Two proteins that meet along a helical surface have to reconcile different kinds of chemistry. On the divalent-cation tolerance protein CutA from a Candidatus Sericytochromatia bacterium, the site considered here mixes alanines and leucines with charged and amide side chains, on helices and their adjoining loops. A binder must cover the nonpolar patches while leaving the polar groups either a partner or access to water. The binder in this case is a nanobody, numbered sequentially along its chain rather than by an antibody scheme. Every structure and binding outcome described is computed, and none is measured.

Target sequence: MSDFGSELGTDYCVVYLTAASLEQAQLLADTLVQEQLAACVNRVGPVHSTYLWQGELCQDQEYLLIVKTRQMRLSALTARVQALHSYEVPEVIALPIVGGLDRYLKWIGSQTPDL

Starting nanobody: QVQLQESGGGSVQAGGSLRLSCVASGSGFSILINDWYRQAPGKQRELVAGITFTGRTIYGDFVKGRFTISRDNAKNTVYLQMDSLKPEDTAVYYCAALAAFSVDDVETYWGHGTQVTVSS

Here is the predicted structure of the unmutated complex.
């Protein structure tokens, strides 16, 4: 079992999540930043999603949100997204930021203060 | 376990005011964010207002300065002052709390709702 946060990275992460509509994507992005659960949210879209669901090949048009935040915020961010999202099981996955421009990483921290 | 209880709902005429209260009970948690949501029949639940532990507030666009969220941390109580009410504000209003028991144990808890009815 490895501790990627302490050996290979920073205290920061990128979170990917999707929204079903532009309106939902804007609500999520604005809310997460205003409530300081995220420093920045990039909204990308439309994107086309392809997947299997119950044996059927499905195609959807969605909006991708790329969220920058502290790893310690992940539980609160996830719970907040579940409360706000129209999907019962929203896509929320986190990837560690292994490094970057120090001033930018510090800025992420400044925008996500301790709760 | 966190329990939320709303009060203060009721019927008023258009232009009137109501003050909703929501009390959180339980132990071993910190409330990070308190919210008010509303849901009218046949419509999706929508965020009315939110307030963080540090006092930062957000409001749904439809509020247009008519509602004010506030909290009393000593009483674990969040309030929604609703002024200049319109018939379109008729809905069940739900209190919600994003509560942390630890860094890794954070959940949203919901109240049972209180009905607000605004007649023309």
């Amino acid at each position: 079992m490895s501790d990627f946060g302490s050996e290979l990275g920073t205290d920061y992460c990128v979170v990917y999540l999707t929204a079903a509509s532009l309106e939902q994507a804007q609500l999520l992005a604005d809310t997460l930043v205003q409530e300081q659960l995220a420093a920045c949210v990039n909204r990308v879209g439309p994107v086309h999603s392809t997947y299997l669901w119950q044996g059927e090949l499905c195609q959807d048009q969605e909006y991708l949100l790329i969220v920058k935040t502290r790893q310690m915020r992940l539980s609160a961010l996830t719970a907040r997204v579940q409360a706000l999202h129209s999907y019962e099981v929203p896509e929320v996955i986190a990837l560690p930021i292994v490094g970057g421009l120090d001033r930018y990483l510090k800025w992420i921290g400044s925008q996500t203060p301790d709760l | 376990q966190v329990q939320l209880q709303e009060s203060g709902g009721g019927s008023v005429q258009a232009g009137g005011s109501l003050r909703l209260s929501c009390v959180a009970s339980g132990s071993g948690f910190s409330i990070l964010i308190n919210d008010w949501y509303r849901q009218a029949p046949g419509k999706q639940r929508e965020l009315v207002a939110g307030i963080t532990f540090t006092g930062r507030t957000i409001y749904g666009d439809f509020v247009k300065g008519r509602f004010t969220i506030s909290r009393d941390n000593a009483k674990n109580t969040v309030y929604l002052q609703m002024d200049s009410l319109k018939p379109e504000d008729t809905a069940v209003y739900y209190c919600a709390a994003l509560a942390a028991f630890s860094v890794d144990d954070v959940e949203t808890y919901w109240g049972h709702g209180t009905q607000v009815t605004v007649s023309s």

In the starting model, the nanobody's CDR1 loop lies against the target's Glu35, Arg80 and Leu115. CDR2 meets the target from Thr31 to Gln36, and CDR3 runs along the stretch from Met72 to Ala83. From the binder's framework, Tyr37 hydrogen-bonds to target Arg80 and rests on target Leu84, while Trp110 covers target Ala83. Each trial alters the best design so far, called the baseline, and is compared with it.

Trial 1, Thr54Leu, gives what is predicted to be a worse binder. The original threonine, in CDR2, only grazes the target's Gln36, and the variant cannot be placed with confidence. A larger, wholly nonpolar side chain may suit this polar edge poorly, although so faint a contact explains little.

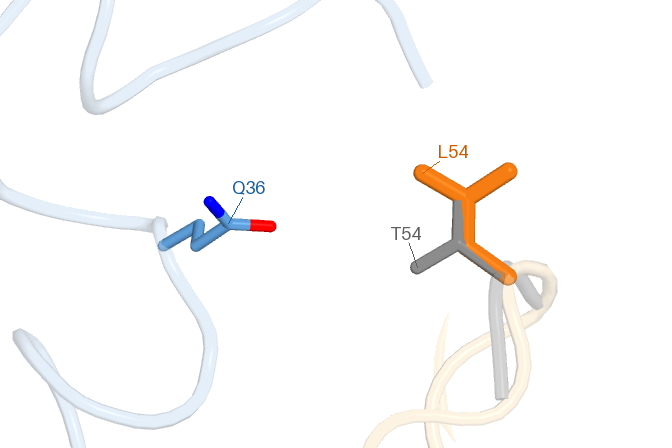
Thr54Leu overlaid on the baseline pose near target Gln36, with the old side chain gray, the new one orange and target residues blue. Each close-up shows one of several predicted models, with close polar atoms joined by dashes; a bond that most other predictions lack is treated as absent in the text.

In trial 2, the predicted affinity of Ile58Ser is severely compromised. Ile58, also in CDR2, lies against the target's Thr31, Gln34 and Glu35, and with serine no reliable pose emerges. Even polar residues offer methyl and methylene groups for packing, and serine is presumably too small and polar to cover them.

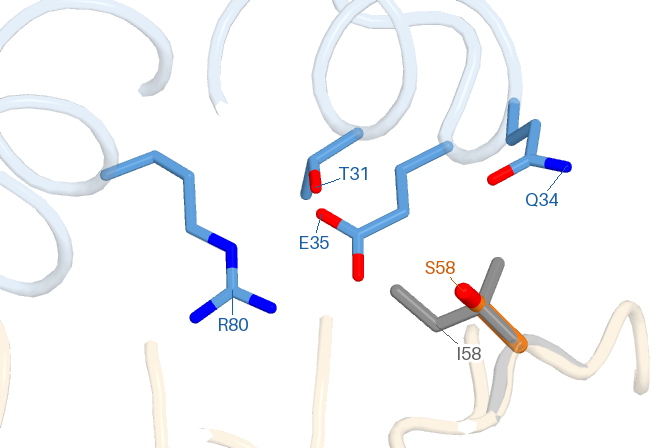
Ile58Ser overlaid on the baseline pose, with target Thr31, Gln34, Glu35 and Arg80.

For Ile58Leu, trial 3, modelled binding is lower. Leucine matches isoleucine in volume and is similarly hydrophobic, yet the fit against target Thr31, Gln34 and Glu35 gives way to an uncertain placement. Shape seems to matter too, since isoleucine branches at the beta carbon and leucine one carbon farther out.

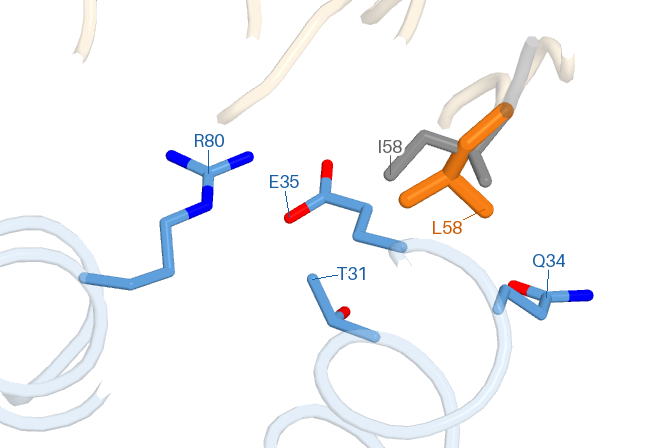
Ile58Leu with target Thr31, Gln34, Glu35 and Arg80.

Of the baseline and Ile58Arg in trial 4, the baseline is predicted to bind far better. Arginine could in principle pair with the target's Glu35, but the model settles on no convincing complex. Together, the substitutions at binder position 58 suggest a need for compact nonpolar bulk of a particular shape. The isoleucine stays.

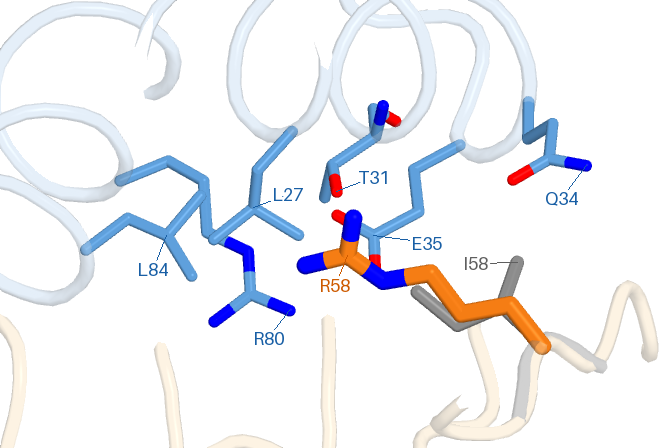
Ile58Arg overlaid on the baseline pose, with target Leu27, Thr31, Gln34, Glu35, Arg80 and Leu84.

Trial 5, Leu98Met + Val103Tyr, yields a poorer binder by prediction. In the baseline these CDR3 residues rest on the target's Ala79 and Met72, respectively; the variant's position is unresolved. One change adds flexibility and the other a large ring, and either might disturb a close aliphatic fit. Their effects cannot be separated.

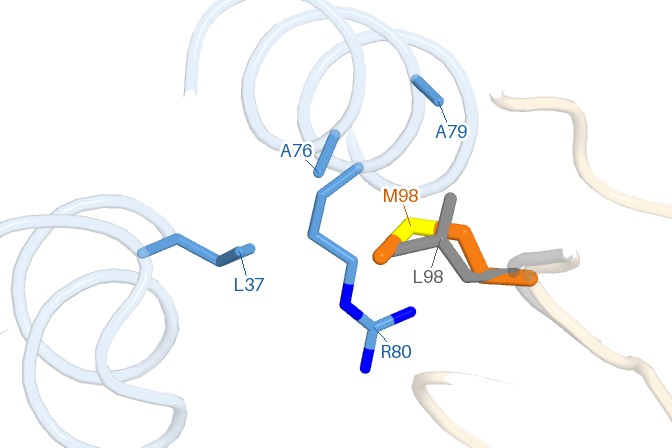
Leu98Met with target Leu37, Ala76, Ala79 and Arg80.

In trial 6, the computed affinity of Leu98Phe is heavily compromised. Leucine sits on the target's Ala79, whereas phenylalanine leaves the nanobody without a dependable docking arrangement. An alanine lets a partner come close to the helix backbone, and a rigid ring may not fit where leucine does.

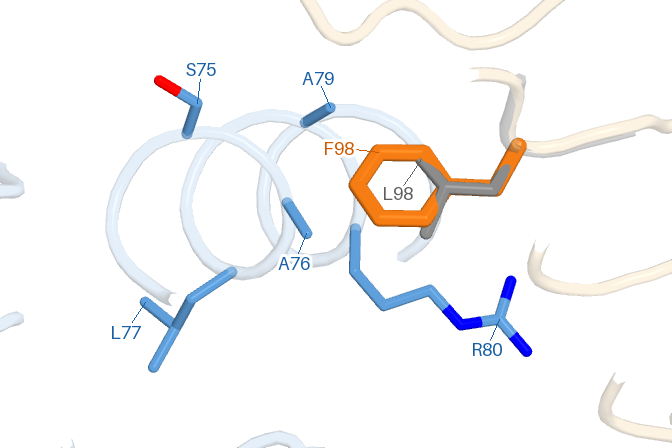
Leu98Phe overlaid on the baseline pose, with target Ser75, Ala76, Leu77, Ala79 and Arg80.

For Arg56Phe, trial 7, expected binding is lower. This CDR2 arginine hydrogen-bonds to the backbone of the target's Gln34 and lies along target Gln36. The variant has no well-defined pose. Phenylalanine offers packing surface but no side-chain hydrogen-bond donor, which plausibly accounts for the loss.

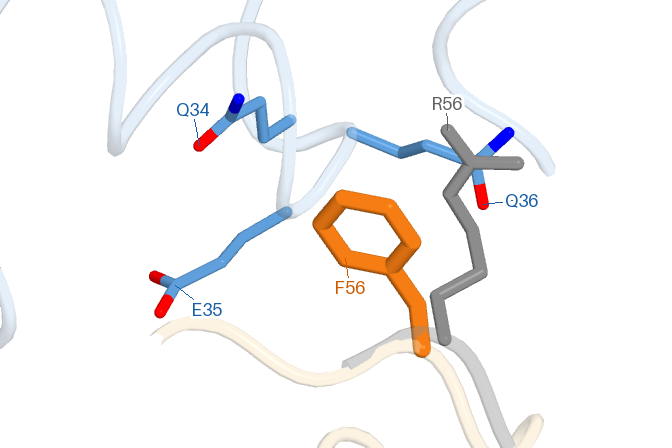
Arg56Phe with target Gln34, Glu35 and Gln36.

Between the baseline and Phe101Tyr in trial 8, neither is predicted to bind appreciably better. Neither ring keeps steady contact with the target from this CDR3 position, so the added hydroxyl has no evident partner there. Binder Ile58 loses its packing on target Glu35 without apparent cost. The change is not kept.

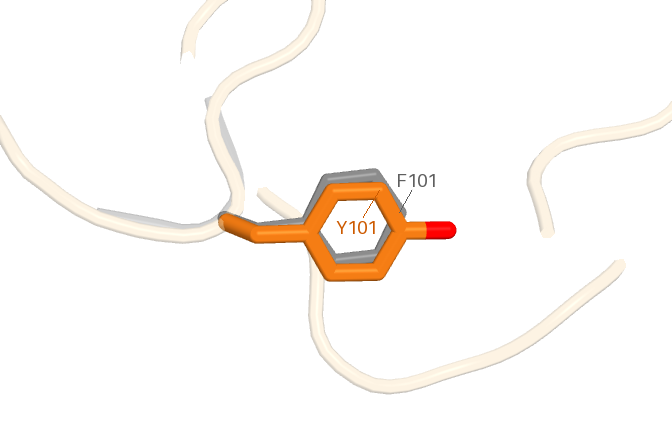
Phe101Tyr, with no target residue close enough to be drawn.

Trial 9, Asp35Glu, is modelled as a much worse binder. The binder's Asp35, in CDR1, forms a salt bridge with the target's Arg80 while sitting close to the like charge of the target's Glu35. Glutamate preserves the charge, yet no trustworthy pose remains. The extra methylene may carry the carboxylate past its best position for the arginine, or nearer the repelling acid.

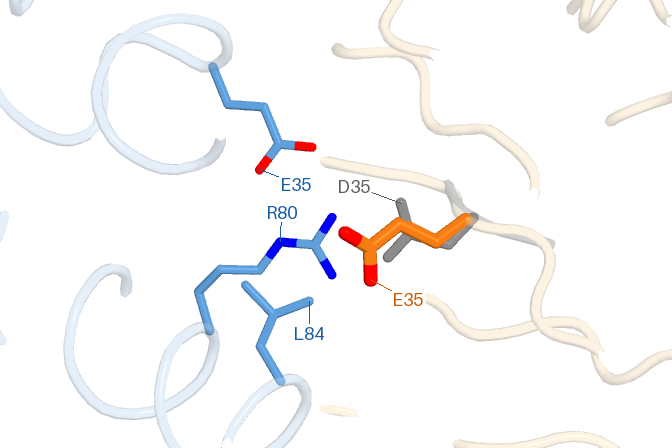
Binder Asp35Glu overlaid on the baseline pose, with target Glu35, Arg80 and Leu84.

In trial 10, the predicted affinity of Phe53Ser is improved. The CDR2 phenylalanine has no persistent target contact, and serine merely brushes the target's Leu115. That touch hardly explains the gain; removing a bulky ring with no target partner may instead help the loop settle. The Ser53 design becomes the baseline.

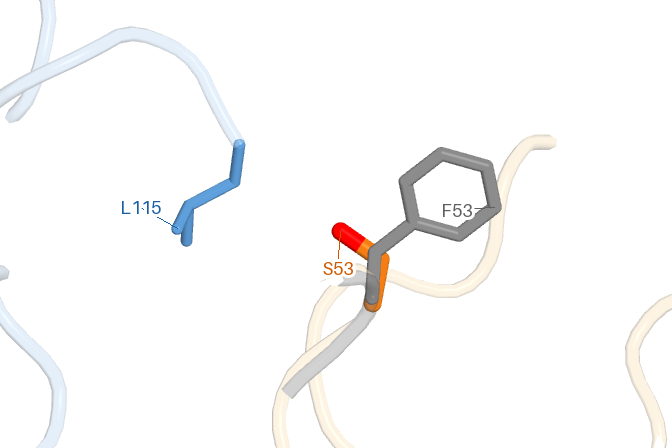
Phe53Ser with target Leu115.

For Ile33Asn, trial 11, computed binding is far lower. Ile33 of CDR1 packs against both Glu35 and Arg80 of the target, and with asparagine the binding mode becomes uncertain. The likely role of the isoleucine is to cover the hydrocarbon portions of these charged side chains, a task for which an amide is poorly equipped.

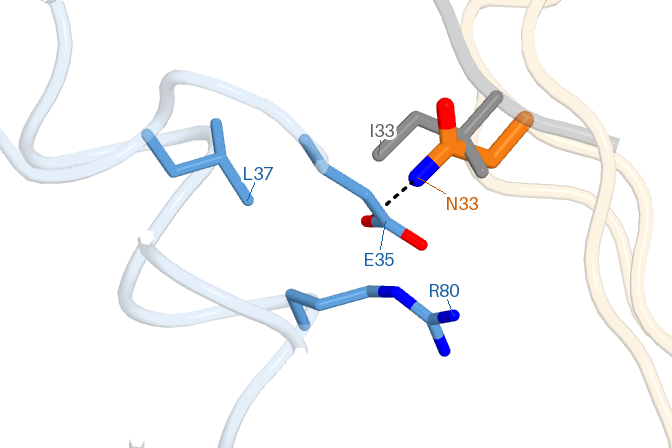
Ile33Asn with target Glu35, Leu37 and Arg80.

Of the baseline and Leu32Ile + Thr54Asp in trial 12, the variant is the better predicted binder. Isoleucine at CDR1 position 32 packs on the target's Leu115, as leucine does. Asp54 lightly touches target Gln36, where the threonine in this baseline has no steady contact. Meanwhile binder Ile58 gives up its packing on target Gln34 and Glu35. A carboxylate may suit the polar edge that leucine at position 54 does not, but the contacts do not explain the gain, and neither change can be credited alone. Both are carried forward.

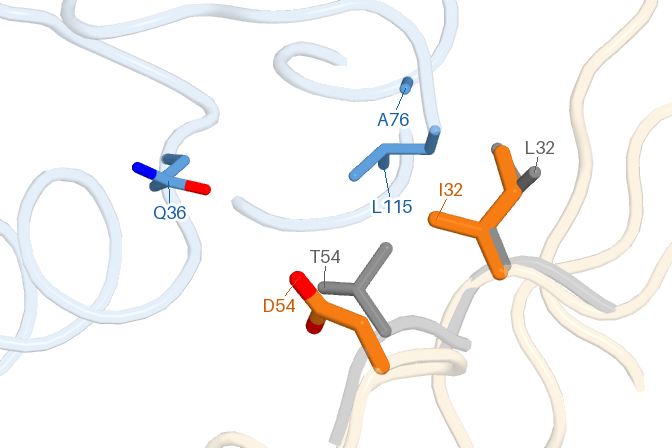
Leu32Ile + Thr54Asp with target Gln36, Ala76 and Leu115.

Trial 13, Ile32Leu + Leu98Ile, is expected to be a weaker binder. The restored Leu32 still meets the target's Leu115, while packing at binder position 98 shifts from target Ala76 and Ala79 to Ala79 and Arg80. Binder Ile58 regains target Gln34 and Glu35, a backbone hydrogen bond to target Ser75 passes from binder Asp104 to Val103, and binder Thr108 leaves target Ala83. This suggests that CDR3 sits differently, though either change could be responsible for the decline. The baseline keeps Ile32 and Leu98.

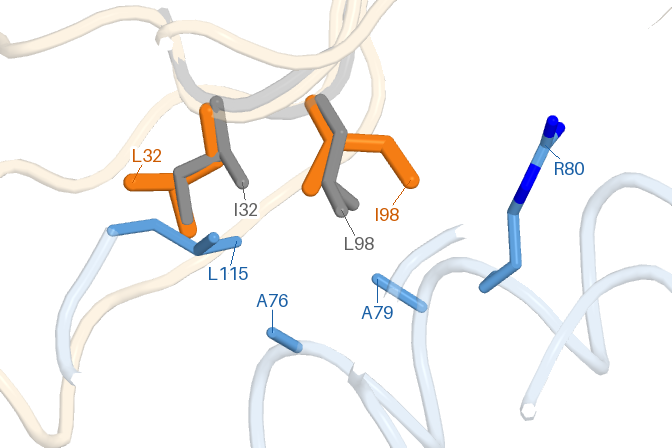
Ile32Leu + Leu98Ile with target Ala76, Ala79, Arg80 and Leu115.

In trial 14, Ile33Asn is applied to the current baseline, and its predicted affinity is compromised. The penalty is smaller than in trial 11, and this time a pose is retained. Asparagine keeps contact with the target's Arg80 but loses target Glu35, while binder Leu98 picks up packing on Arg80. The result again points to a preference for a nonpolar side chain at position 33.

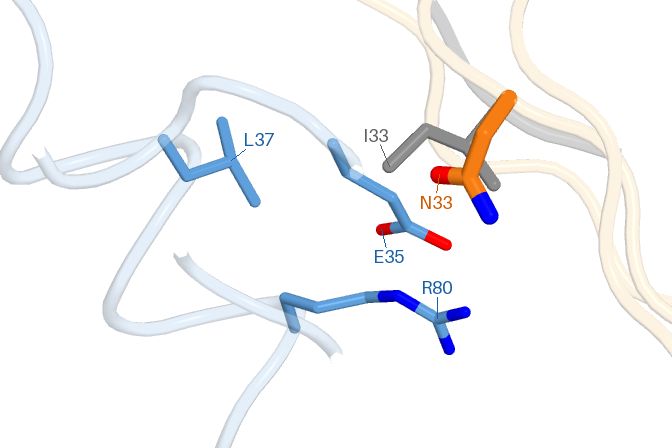
Ile33Asn on the current baseline, with target Glu35, Leu37 and Arg80.

For Ile33Val, trial 15, modelled binding is higher. Valine holds on to the target's Glu35 and releases Arg80, and binder Leu98 moves from target Ala76 onto Arg80. Because that gain by Leu98 also accompanies asparagine, it cannot by itself explain the improvement. More plausibly, valine preserves nonpolar, beta-branched cover for the glutamate while taking up less room beside the arginine. Val33 joins the baseline.

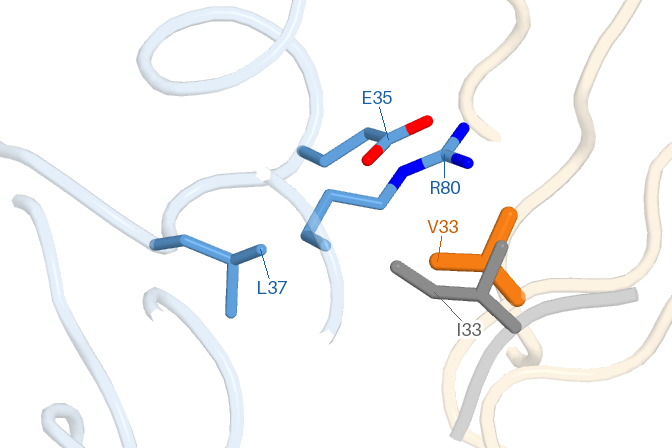
Ile33Val with target Glu35, Leu37 and Arg80.

Of the baseline and Val106Leu + Thr108Leu in trial 16, the baseline is computed to bind better. The new CDR3 leucines keep their predecessors' partners, target Ser75 and Ala76 for position 106 and target Ala83 for position 108. Elsewhere, binder Tyr37 trades its hydrogen bond to target Arg80 and its packing on Ala83 for a hydrogen bond to the Ala83 backbone. Binder Asp104 gains a hydrogen bond to target Ser75, and binder Val33 loses target Glu35. The added bulk may shift the nanobody enough to weaken its hold around Arg80, but neither leucine can be singled out.

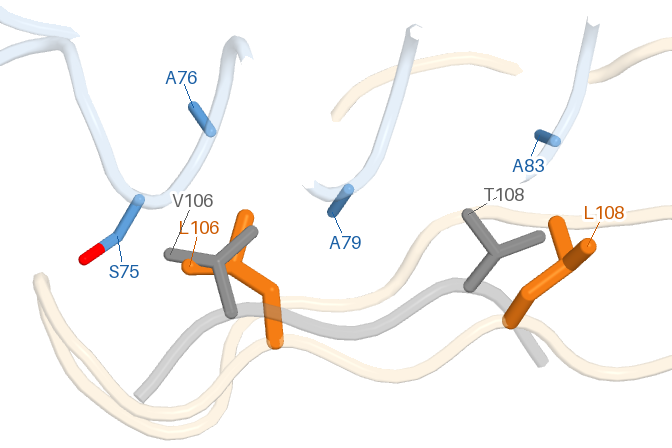
Val106Leu + Thr108Leu with target Ser75, Ala76, Ala79 and Ala83.

Trial 17, Asp35Asn + Val103Pro, gives a far poorer predicted binder. The baseline's salt bridge to target Arg80 and its valine packing on target Met72 give way to a complex too uncertain to interpret. Asparagine removes the repulsion from the target's Glu35 but also the charge that attracts Arg80, and proline constrains the CDR3 backbone. Either could be costly, so the result is consistent with a need for aspartate without establishing it.

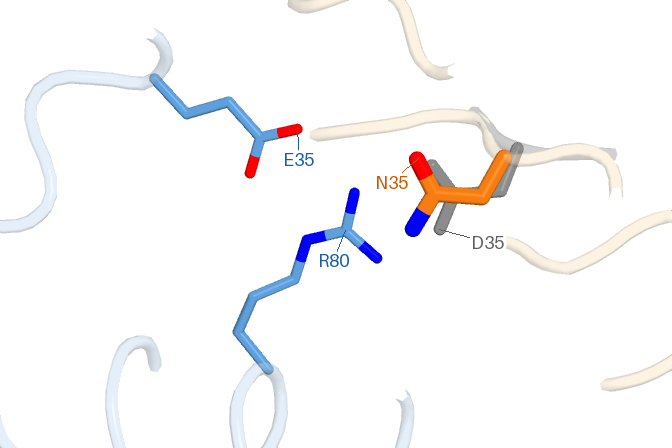
Binder Asp35Asn overlaid on the baseline pose, with target Glu35 and Arg80.

In trial 18, the expected affinity of Val106Tyr is essentially unaltered. Tyrosine retains the valine's packing on the target's Ser75 and Ala76 and also reaches target Leu115, while binder Leu98 loses target Ala79. The gain and the loss may offset each other. Position 106 appears to have room for a ring without profiting from it, and the valine stays.

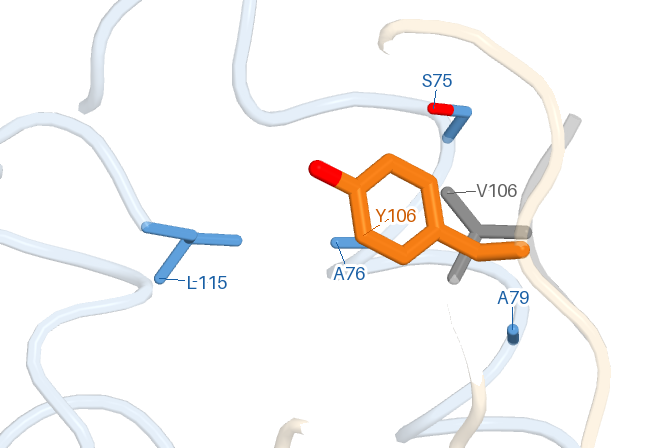
Val106Tyr with target Ser75, Ala76, Ala79 and Leu115.

The best design overall is the one from trial 15, which differs from the start by Leu32Ile + Ile33Val + Phe53Ser + Thr54Asp. It is predicted to bind far better than the starting nanobody, although its modelled interface is only moderately confident.

Final nanobody: QVQLQESGGGSVQAGGSLRLSCVASGSGFSIIVNDWYRQAPGKQRELVAGITSDGRTIYGDFVKGRFTISRDNAKNTVYLQMDSLKPEDTAVYYCAALAAFSVDDVETYWGHGTQVTVSS

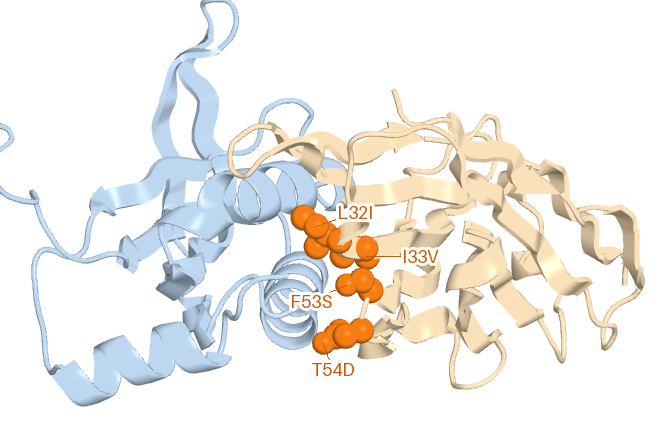
The whole final complex, with the target pale blue, the binder pale orange and the side chains that differ from the start as orange spheres.

The predictions favor a binder organized around the target's Arg80 and Glu35. Binder Asp35 supplies a short acidic side chain for the salt bridge to Arg80, Tyr37 hydrogen-bonds to the same arginine, and a small, branched nonpolar residue at position 33, best as valine, covers Glu35. In CDR2, they favor isoleucine at 58, finally resting on target Asp30 and Thr31, and arginine at 56, finally hydrogen-bonded to target Gln36. The neighboring positions 53 and 54 do well with small polar residues, though Asp54 is supported only together with Ile32, which packs on target Leu115.

Along the target's alanine-rich stretch, the models favor modest side chains, with binder Leu98 on Ala79 and Arg80, Val103 on Met72, Val106 on Ser75 and Ala76, and Thr108 on Ala83. The binder's framework, unchanged throughout, completes the surface: Tyr37, Arg45 and Trp110 meet target Ala83, and Leu47 lies on target Leu27 and Leu84. The changes the predictions discourage are a longer acid at 35, an amide at 33, a ring at 56 or 98, leucine at 54, and serine, leucine or arginine at 58. At this site, the shape and reach of a side chain appear to count as much as its chemical class.